User: A tryptophan stands out in this site, just ahead of the target's cysteine-containing heme motif. The target is a cytochrome c domain-containing protein from Campylobacterales, and the binder is a 77-residue minibinder.

Target sequence: MKKAGLIFLALLACALNANSKNADWLPKGESVGVFEYVPNNPMSPAAFSTIDSKTLNANQKKGQKIYSRWCEACHGEGMPGTNALAVVYKGQDIPALLEDRTDLSVDLVKVFVRYGKHSMPFFRKTEISDEELQYLGEYLSRNYK

Starting binder: MKEEILKFYLKVIKYLFKNNIDLNEDFEKDIINFFLYVVRKYKKDPDDPSPLILFLKWASAMLGIDPDEFFELIEKV

Here is the predicted structure of the unmutated complex.
Amino acid sequence: MKKAGLIFLALLACALNANSKNADWLPKGESVGVFEYVPNNPMSPAAFSTIDSKTLNANQKKGQKIYSRWCEACHGEGMPGTNALAVVYKGQDIPALLEDRTDLSVDLVKVFVRYGKHSMPFFRKTEISDEELQYLGEYLSRNYK
Amino acid sequence: MKEEILKFYLKVIKYLFKNNIDLNEDFEKDIINFFLYVVRKYKKDPDDPSPLILFLKWASAMLGIDPDEFFELIEKV
């Protein structure tokens, strides 16, 4: 059995072991019960940004909202993008957390967002407009040296 | 949105299983953590579809598949 099936079985096993009334290992119309049952354990990282918006100017605050909507899922603490960058930068003095970087210019942010890189997807103008991308760039470059 | 989130997540998992995609421990962990993030983000902003769009885009990038093509493939499962 492949690991994809193992993940599926692990989710069902958690639901069954924690006093589930449903013997079926596959979620059905009762998916609300499965959601409520998903454990809040160490595999639930603190993905959300901790940057205080009071430290930001008006354009950076707009950028922070774009970051939260489109970047945080992958670049938050313990999330896939941060995990990948931690491997890439292992042994280097470069933070894996995107919000802690000091080497991201506005133009560099625009390049990665529009073109992607390996497992990082690209974003179209219908997802992040050029105006929104400028604000995002200003947010992520706030500590640029 | 809760039921739709779970159905969409299960479609992606079903696709991976049907196509014998071999998941290592890190990829498996990332899938689970992404799902938990989507649920938590939905609680904060239930009208924002971006967490599900991001999950699709991330999964397609990991597999090397165009996201529009990937969406069509998972709808067939």

How do they meet?

Advisor: That tryptophan is the target's W70. The binder's third helix lies against it, while the second runs past target F48, A73 and P80. All structures and binding verdicts here are computed, not measured. Each mutant of the binder is compared with the template, the best design so far.

User: What happens with E3→V, L23→R, F34→D and K57→E?

Advisor: This mutant underperforms in silico. In helix 2, aspartate gives up F34's nonpolar contact with target A73, C74 and P80. In helix 3, K57's salt bridge to target E127 becomes a meeting of like charges. Either could hurt, and the template stays.

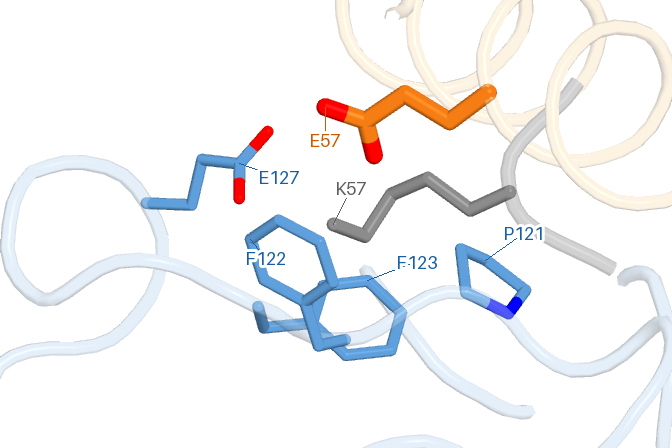
K57→E near target P121, F122, F123 and E127, with the old side chain gray, the new one orange and target residues blue. Throughout, dashed lines are the polar contacts of just the one model drawn; the text goes by what most predictions agree on, which may be fewer bonds.

User: And E28→K, F35→L, Y37→Q and R40→V?

Advisor: These helix 2 changes underperform. The binder's Y37 lies among target A47, F48, E72, A73 and M79 and hydrogen-bonds to E72. Glutamine keeps only part of that footprint, while valine cannot repeat R40's bond to the target's P45 backbone. Both losses are plausible causes.

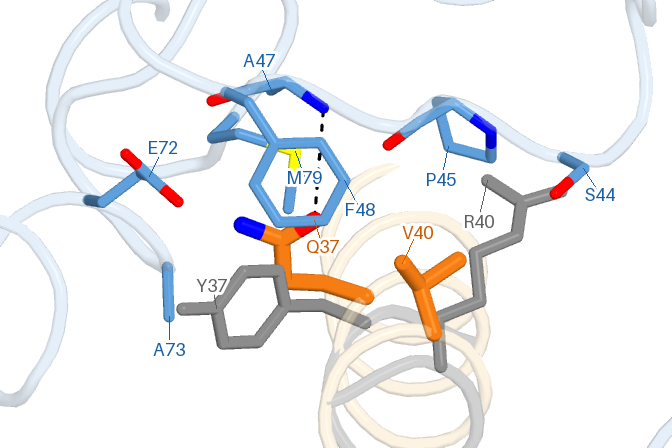
Y37→Q and R40→V near target P45, A47, F48 and E72.

User: F17→I alone?

Advisor: It ties with the template and is not kept. Either hydrophobic side chain in helix 1 rests against target A4.

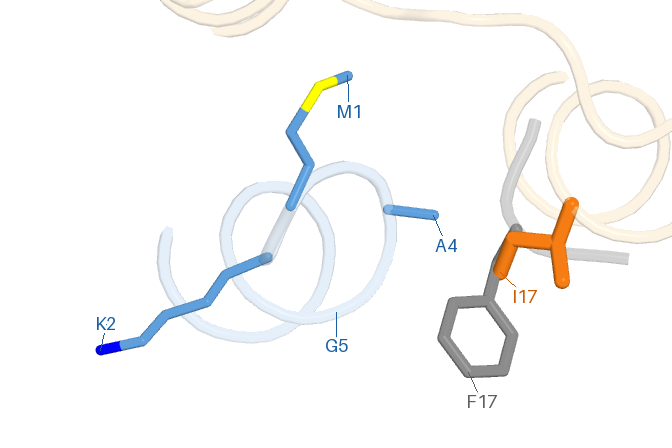
F17→I near target A4 and G5.

User: What about F35→M with S50→T?

Advisor: The pair outperforms in silico and becomes the template. In helix 3, serine bonds to the backbone of target R69 and touches W70. Threonine also bonds to R69 and, with its extra methyl, lies against both residues. Methionine gives up contact with the target's own F35. The snugger threonine may explain the gain, though neither mutation is isolated.

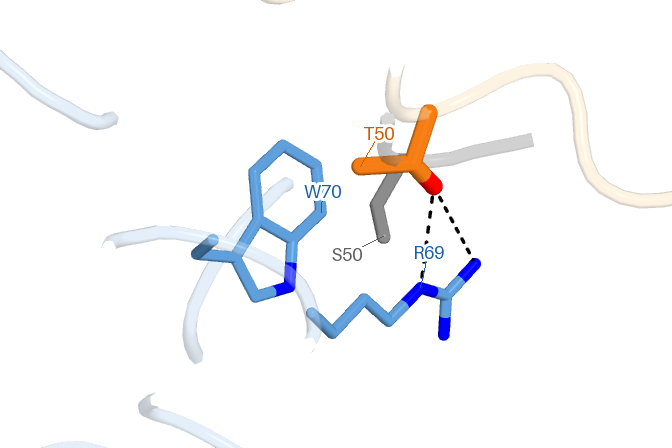
S50→T beside target R69 and W70.

User: L10→R, N33→Q, K43→M and K57→N?

Advisor: They underperform by a wide margin. Asparagine at 57 loses lysine's contacts with target P121 and F123, its bond to the F122 backbone and its salt bridge to E127. Glutamine at 33, in helix 2, drops a bond to the target's G78 backbone. I suspect the lost lysine most.

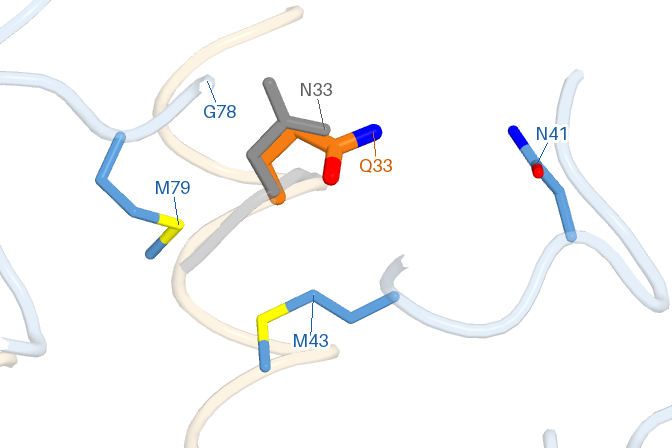
N33→Q near target N41, M43, G78 and M79.

User: How about L10→R, F17→I, E28→K and A61→S?

Advisor: This set outperforms, and all four enter the template. In helix 3, serine keeps alanine's contact with target S119 and adds hydrogen bonds to the H118 and S119 backbone, a good use for a small hydroxyl. Binder R10 forms a salt bridge with target D24, K28 moves from target F8 to W25, and I17 has no lasting contact. The credit cannot be divided.

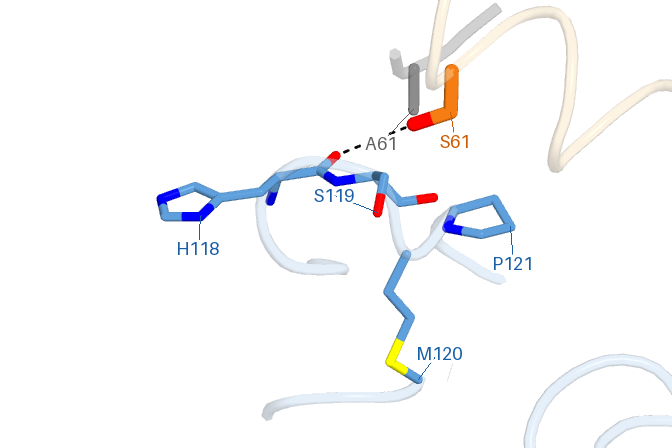
A61→S beside target H118, S119, M120 and P121.

User: What does F34→M do?

Advisor: It underperforms in silico. Methionine keeps the contacts with target A73, C74 and P80 and even adds M79. A flat, rigid ring presumably fits this patch better than a flexible chain.

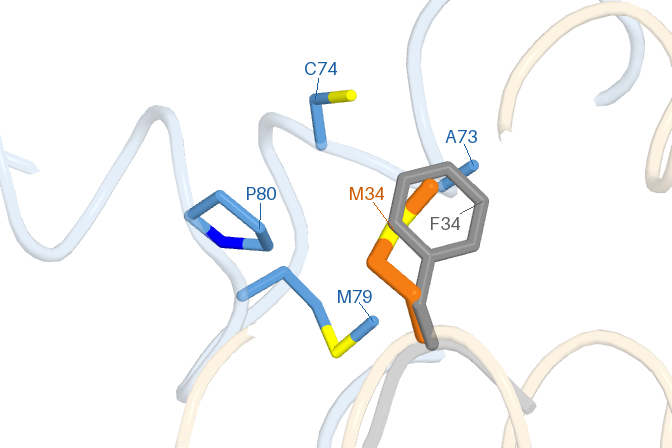
F34→M against target A73, C74, M79 and P80.

User: And T50→A?

Advisor: The alanine mutant underperforms. It still touches target R69 and W70 but cannot hydrogen-bond to R69, which suggests the hydroxyl matters.

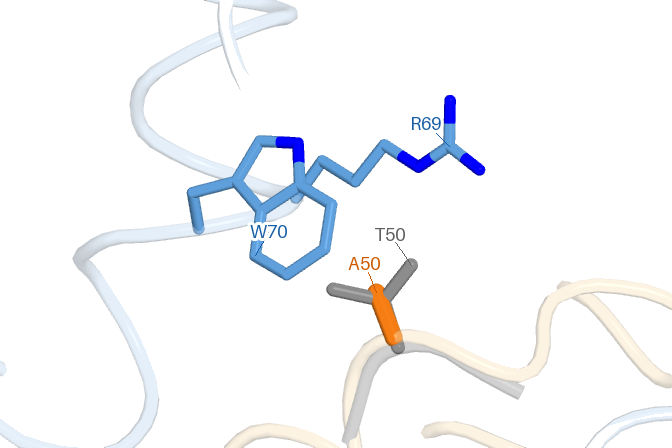
T50→A beside target R69 and W70.

User: F34→M together with L36→K?

Advisor: Together they underperform. Methionine again spreads onto target M79, while position 36 in helix 2 only grazes the target as leucine or lysine. Losing the ring may be explanation enough.

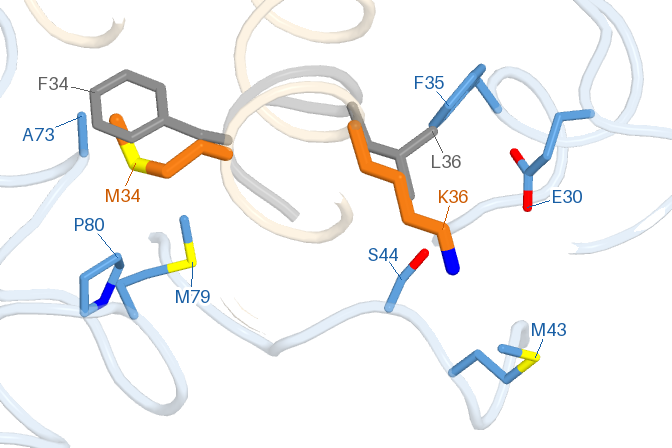
F34→M and L36→K near target S44, A73, M79 and P80.

User: I13→V and M35→N?

Advisor: The result underperforms the template. In helix 1, isoleucine reaches target W25 and L26, but the shorter valine reaches only W25. Asparagine gains contact with target F35, yet the binder shifts and its S61 loses its backbone bonds, perhaps the greater cost.

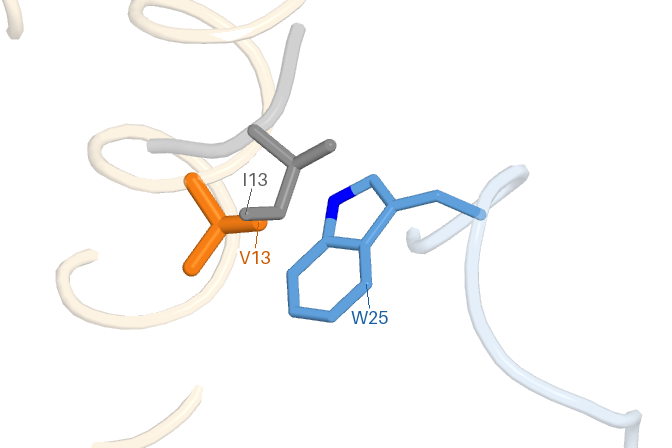
I13→V beside target W25.

User: What comes of D48→L and L54→F?

Advisor: They underperform heavily in silico. Leucine in the loop before helix 3 cannot keep D48's salt bridge to target R69. Phenylalanine at 54 retains target W70 and A73 but loses F123, and the binder's R40 lets go of target P45 and F48. The lost charge, the added bulk or both could be responsible.

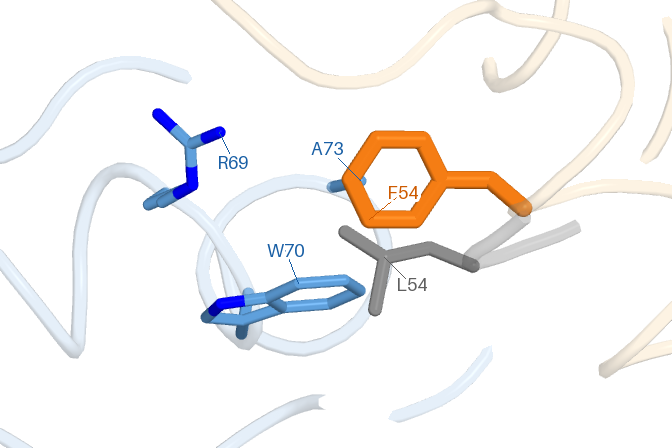
L54→F near target R69, W70 and A73.

User: L6→V, D30→E, Y37→A and K43→I?

Advisor: This mutant underperforms badly. Alanine at 37 keeps only target M79 from tyrosine's broad footprint, and the longer glutamate at 30, in helix 2, loses the hydrogen bond to target N83. Positions 6 and 43 have no stable contact either way, so the missing tyrosine is the likeliest cause.

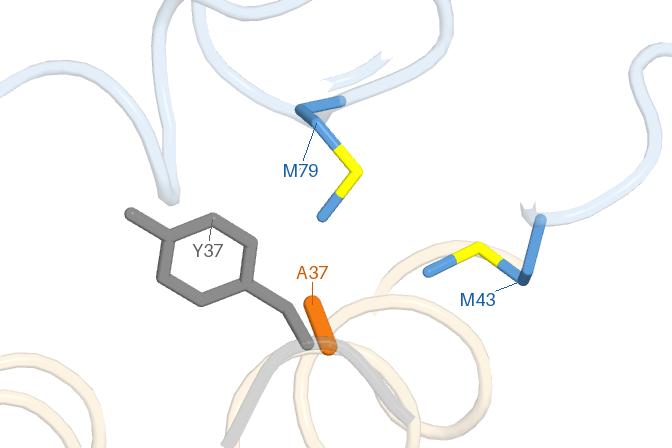
Y37→A near target M43 and M79.

User: What about L54→V?

Advisor: Valine outperforms in silico and joins the template. It keeps target W70 but gives up leucine's contacts with A73 and F123. Meanwhile, binder W58 reaches target C74, K57 settles against E127, and R40 bonds to the A46 backbone. A smaller side chain may let its neighbors sit closer.

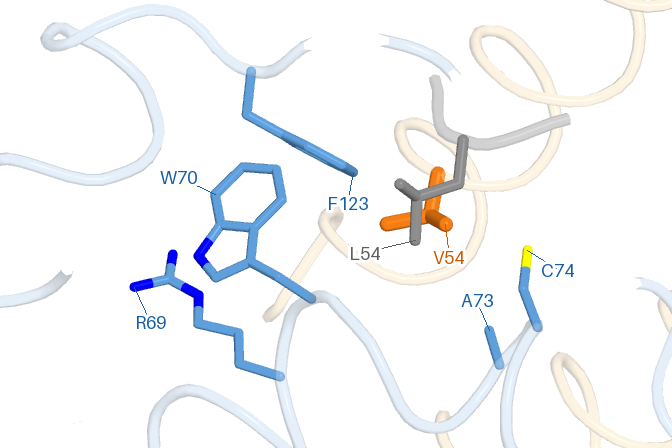
L54→V near target W70, A73, C74 and F123.

User: K2→M, L36→K, T50→A and V77→L?

Advisor: The combination underperforms. Alanine again removes the hydrogen bond to target R69, lysine at 36 moves from target S44 to F35, and binder S61 loses its backbone bonds. Methionine's new contact with target V32 apparently does not compensate.

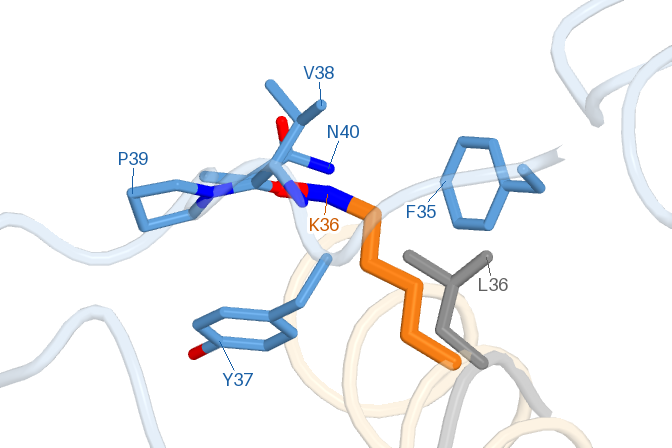
L36→K near target F35, Y37 and V38.

User: And L6→V, R10→E, K41→P and K44→Y?

Advisor: These underperform sharply. Binder K41 and K44 both lie against target F48, and K41 hydrogen-bonds to S68, but neither replacement holds a contact. Proline probably also distorts helix 2. In helix 1, valine finds target V32 and glutamate only brushes L26.

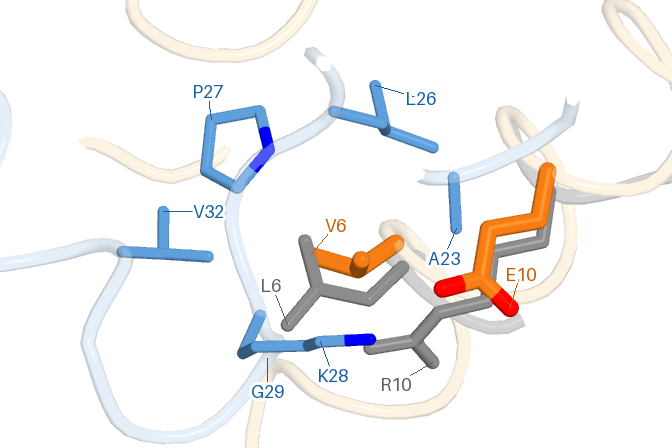
R10→E and L6→V near target L26, P27 and V32.

User: I32→A?

Advisor: It underperforms in silico. Isoleucine in helix 2 spans target V34 and V38, whereas alanine reaches only V38. This nonpolar patch seems to need the larger side chain.

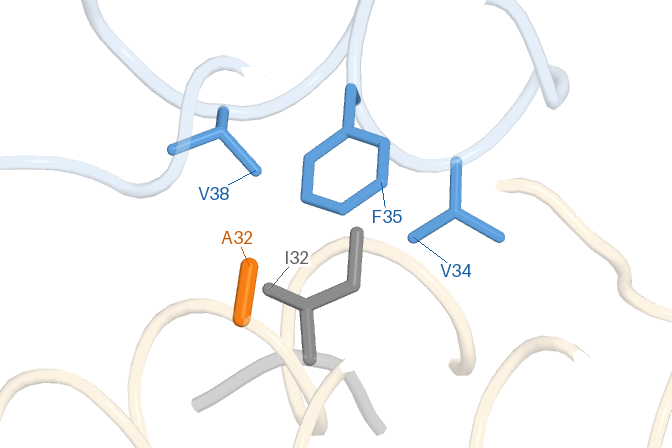
I32→A near target V34, F35 and V38.

User: What happens with Y9→G?

Advisor: Glycine underperforms by a large margin. Neither residue has a lasting target contact, so direct contacts do not explain it. Glycine may weaken helix 1 or the binder's own packing.

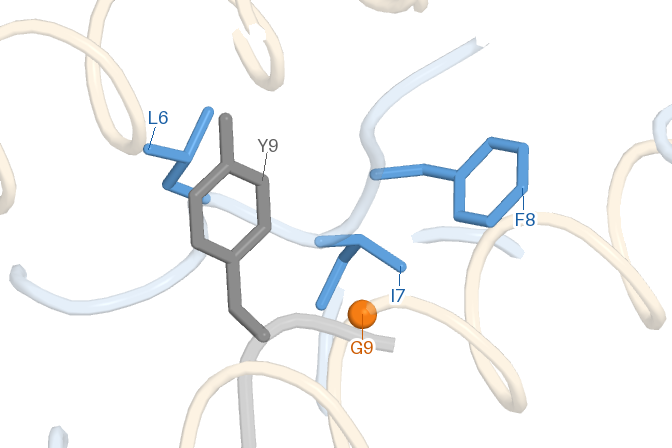
Y9→G near target L6, I7 and F8.

User: I32→A with D48→N?

Advisor: This pair underperforms too. Alanine loses target V34 and hardly reaches V38, while neutral asparagine reduces the salt bridge with target R69 to a hydrogen bond. Since I32→A underperforms alone, asparagine's share is unclear.

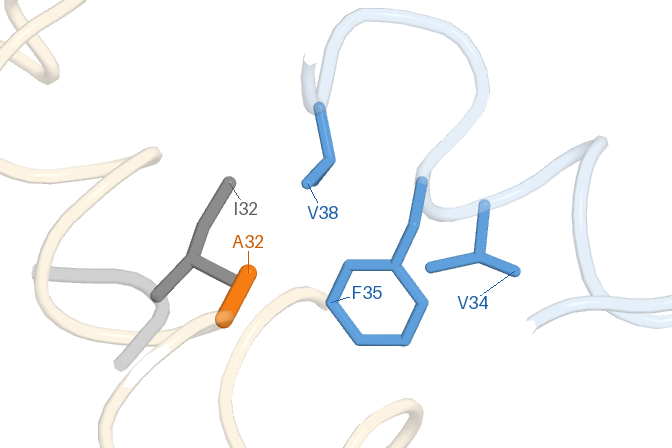
I32→A beside target V34, F35 and V38.

User: E25→A and K28→G?

Advisor: The mutant underperforms in silico. Position 25 has no stable contact either way, but glycine removes K28's contact with target V34 and may loosen helix 2. Binder R40 and S61 also lose bonds to the target's A46 and H118 backbone.

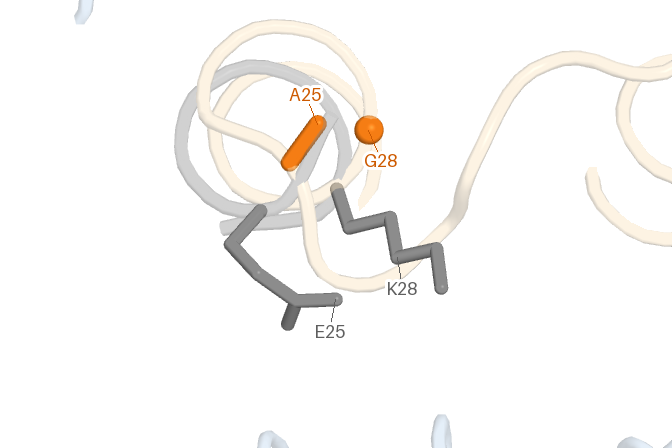
K28→G and E25→A, with no target residue close enough to draw.

User: Which design comes out best, and what does this target want?

Advisor: The best is the template carrying L10→R, F17→I, E28→K, F35→M, S50→T, L54→V and A61→S. It far outperforms the start in silico, with a confidently predicted interface.

Final binder: MKEEILKFYRKVIKYLIKNNIDLNEDFKKDIINFMLYVVRKYKKDPDDPTPLIVFLKWASSMLGIDPDEFFELIEKV

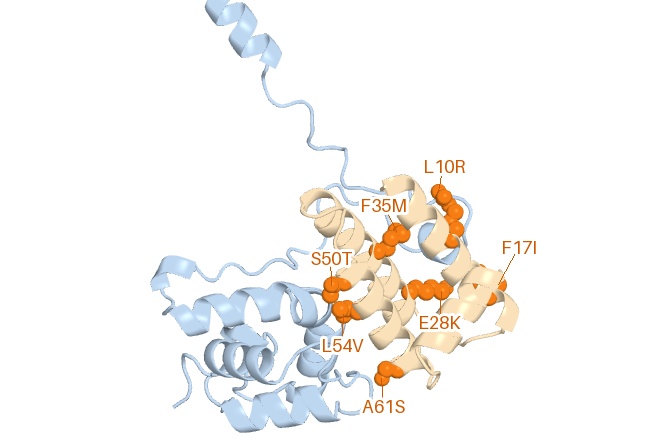
The final complex, with the target pale blue, the binder pale orange and side chains that differ from the start as orange spheres.

The predictions favor an interface carried by helices 2 and 3. Single mutations support phenylalanine at 34 against target A73, C74 and P80, isoleucine at 32 across V34 and V38, threonine at 50 bonding to R69, and a compact valine at 54 beside W70.

Evidence from combined mutations is less certain. It favors tyrosine at 37 bonding to target E72, arginine at 40 along the P45 backbone, lysines at 41 and 44 beside F48, aspartate at 48 opposite R69, lysine at 57 opposite E127, and serine at 61 against the H118 and S119 backbone.

The predictions argue against trimming the aromatic residues at 34 and 37, removing or reversing paired charges, and probably adding bulk at 54. They also disfavor glycine or proline in the helices, even at position 9, which has no stable hold on the target.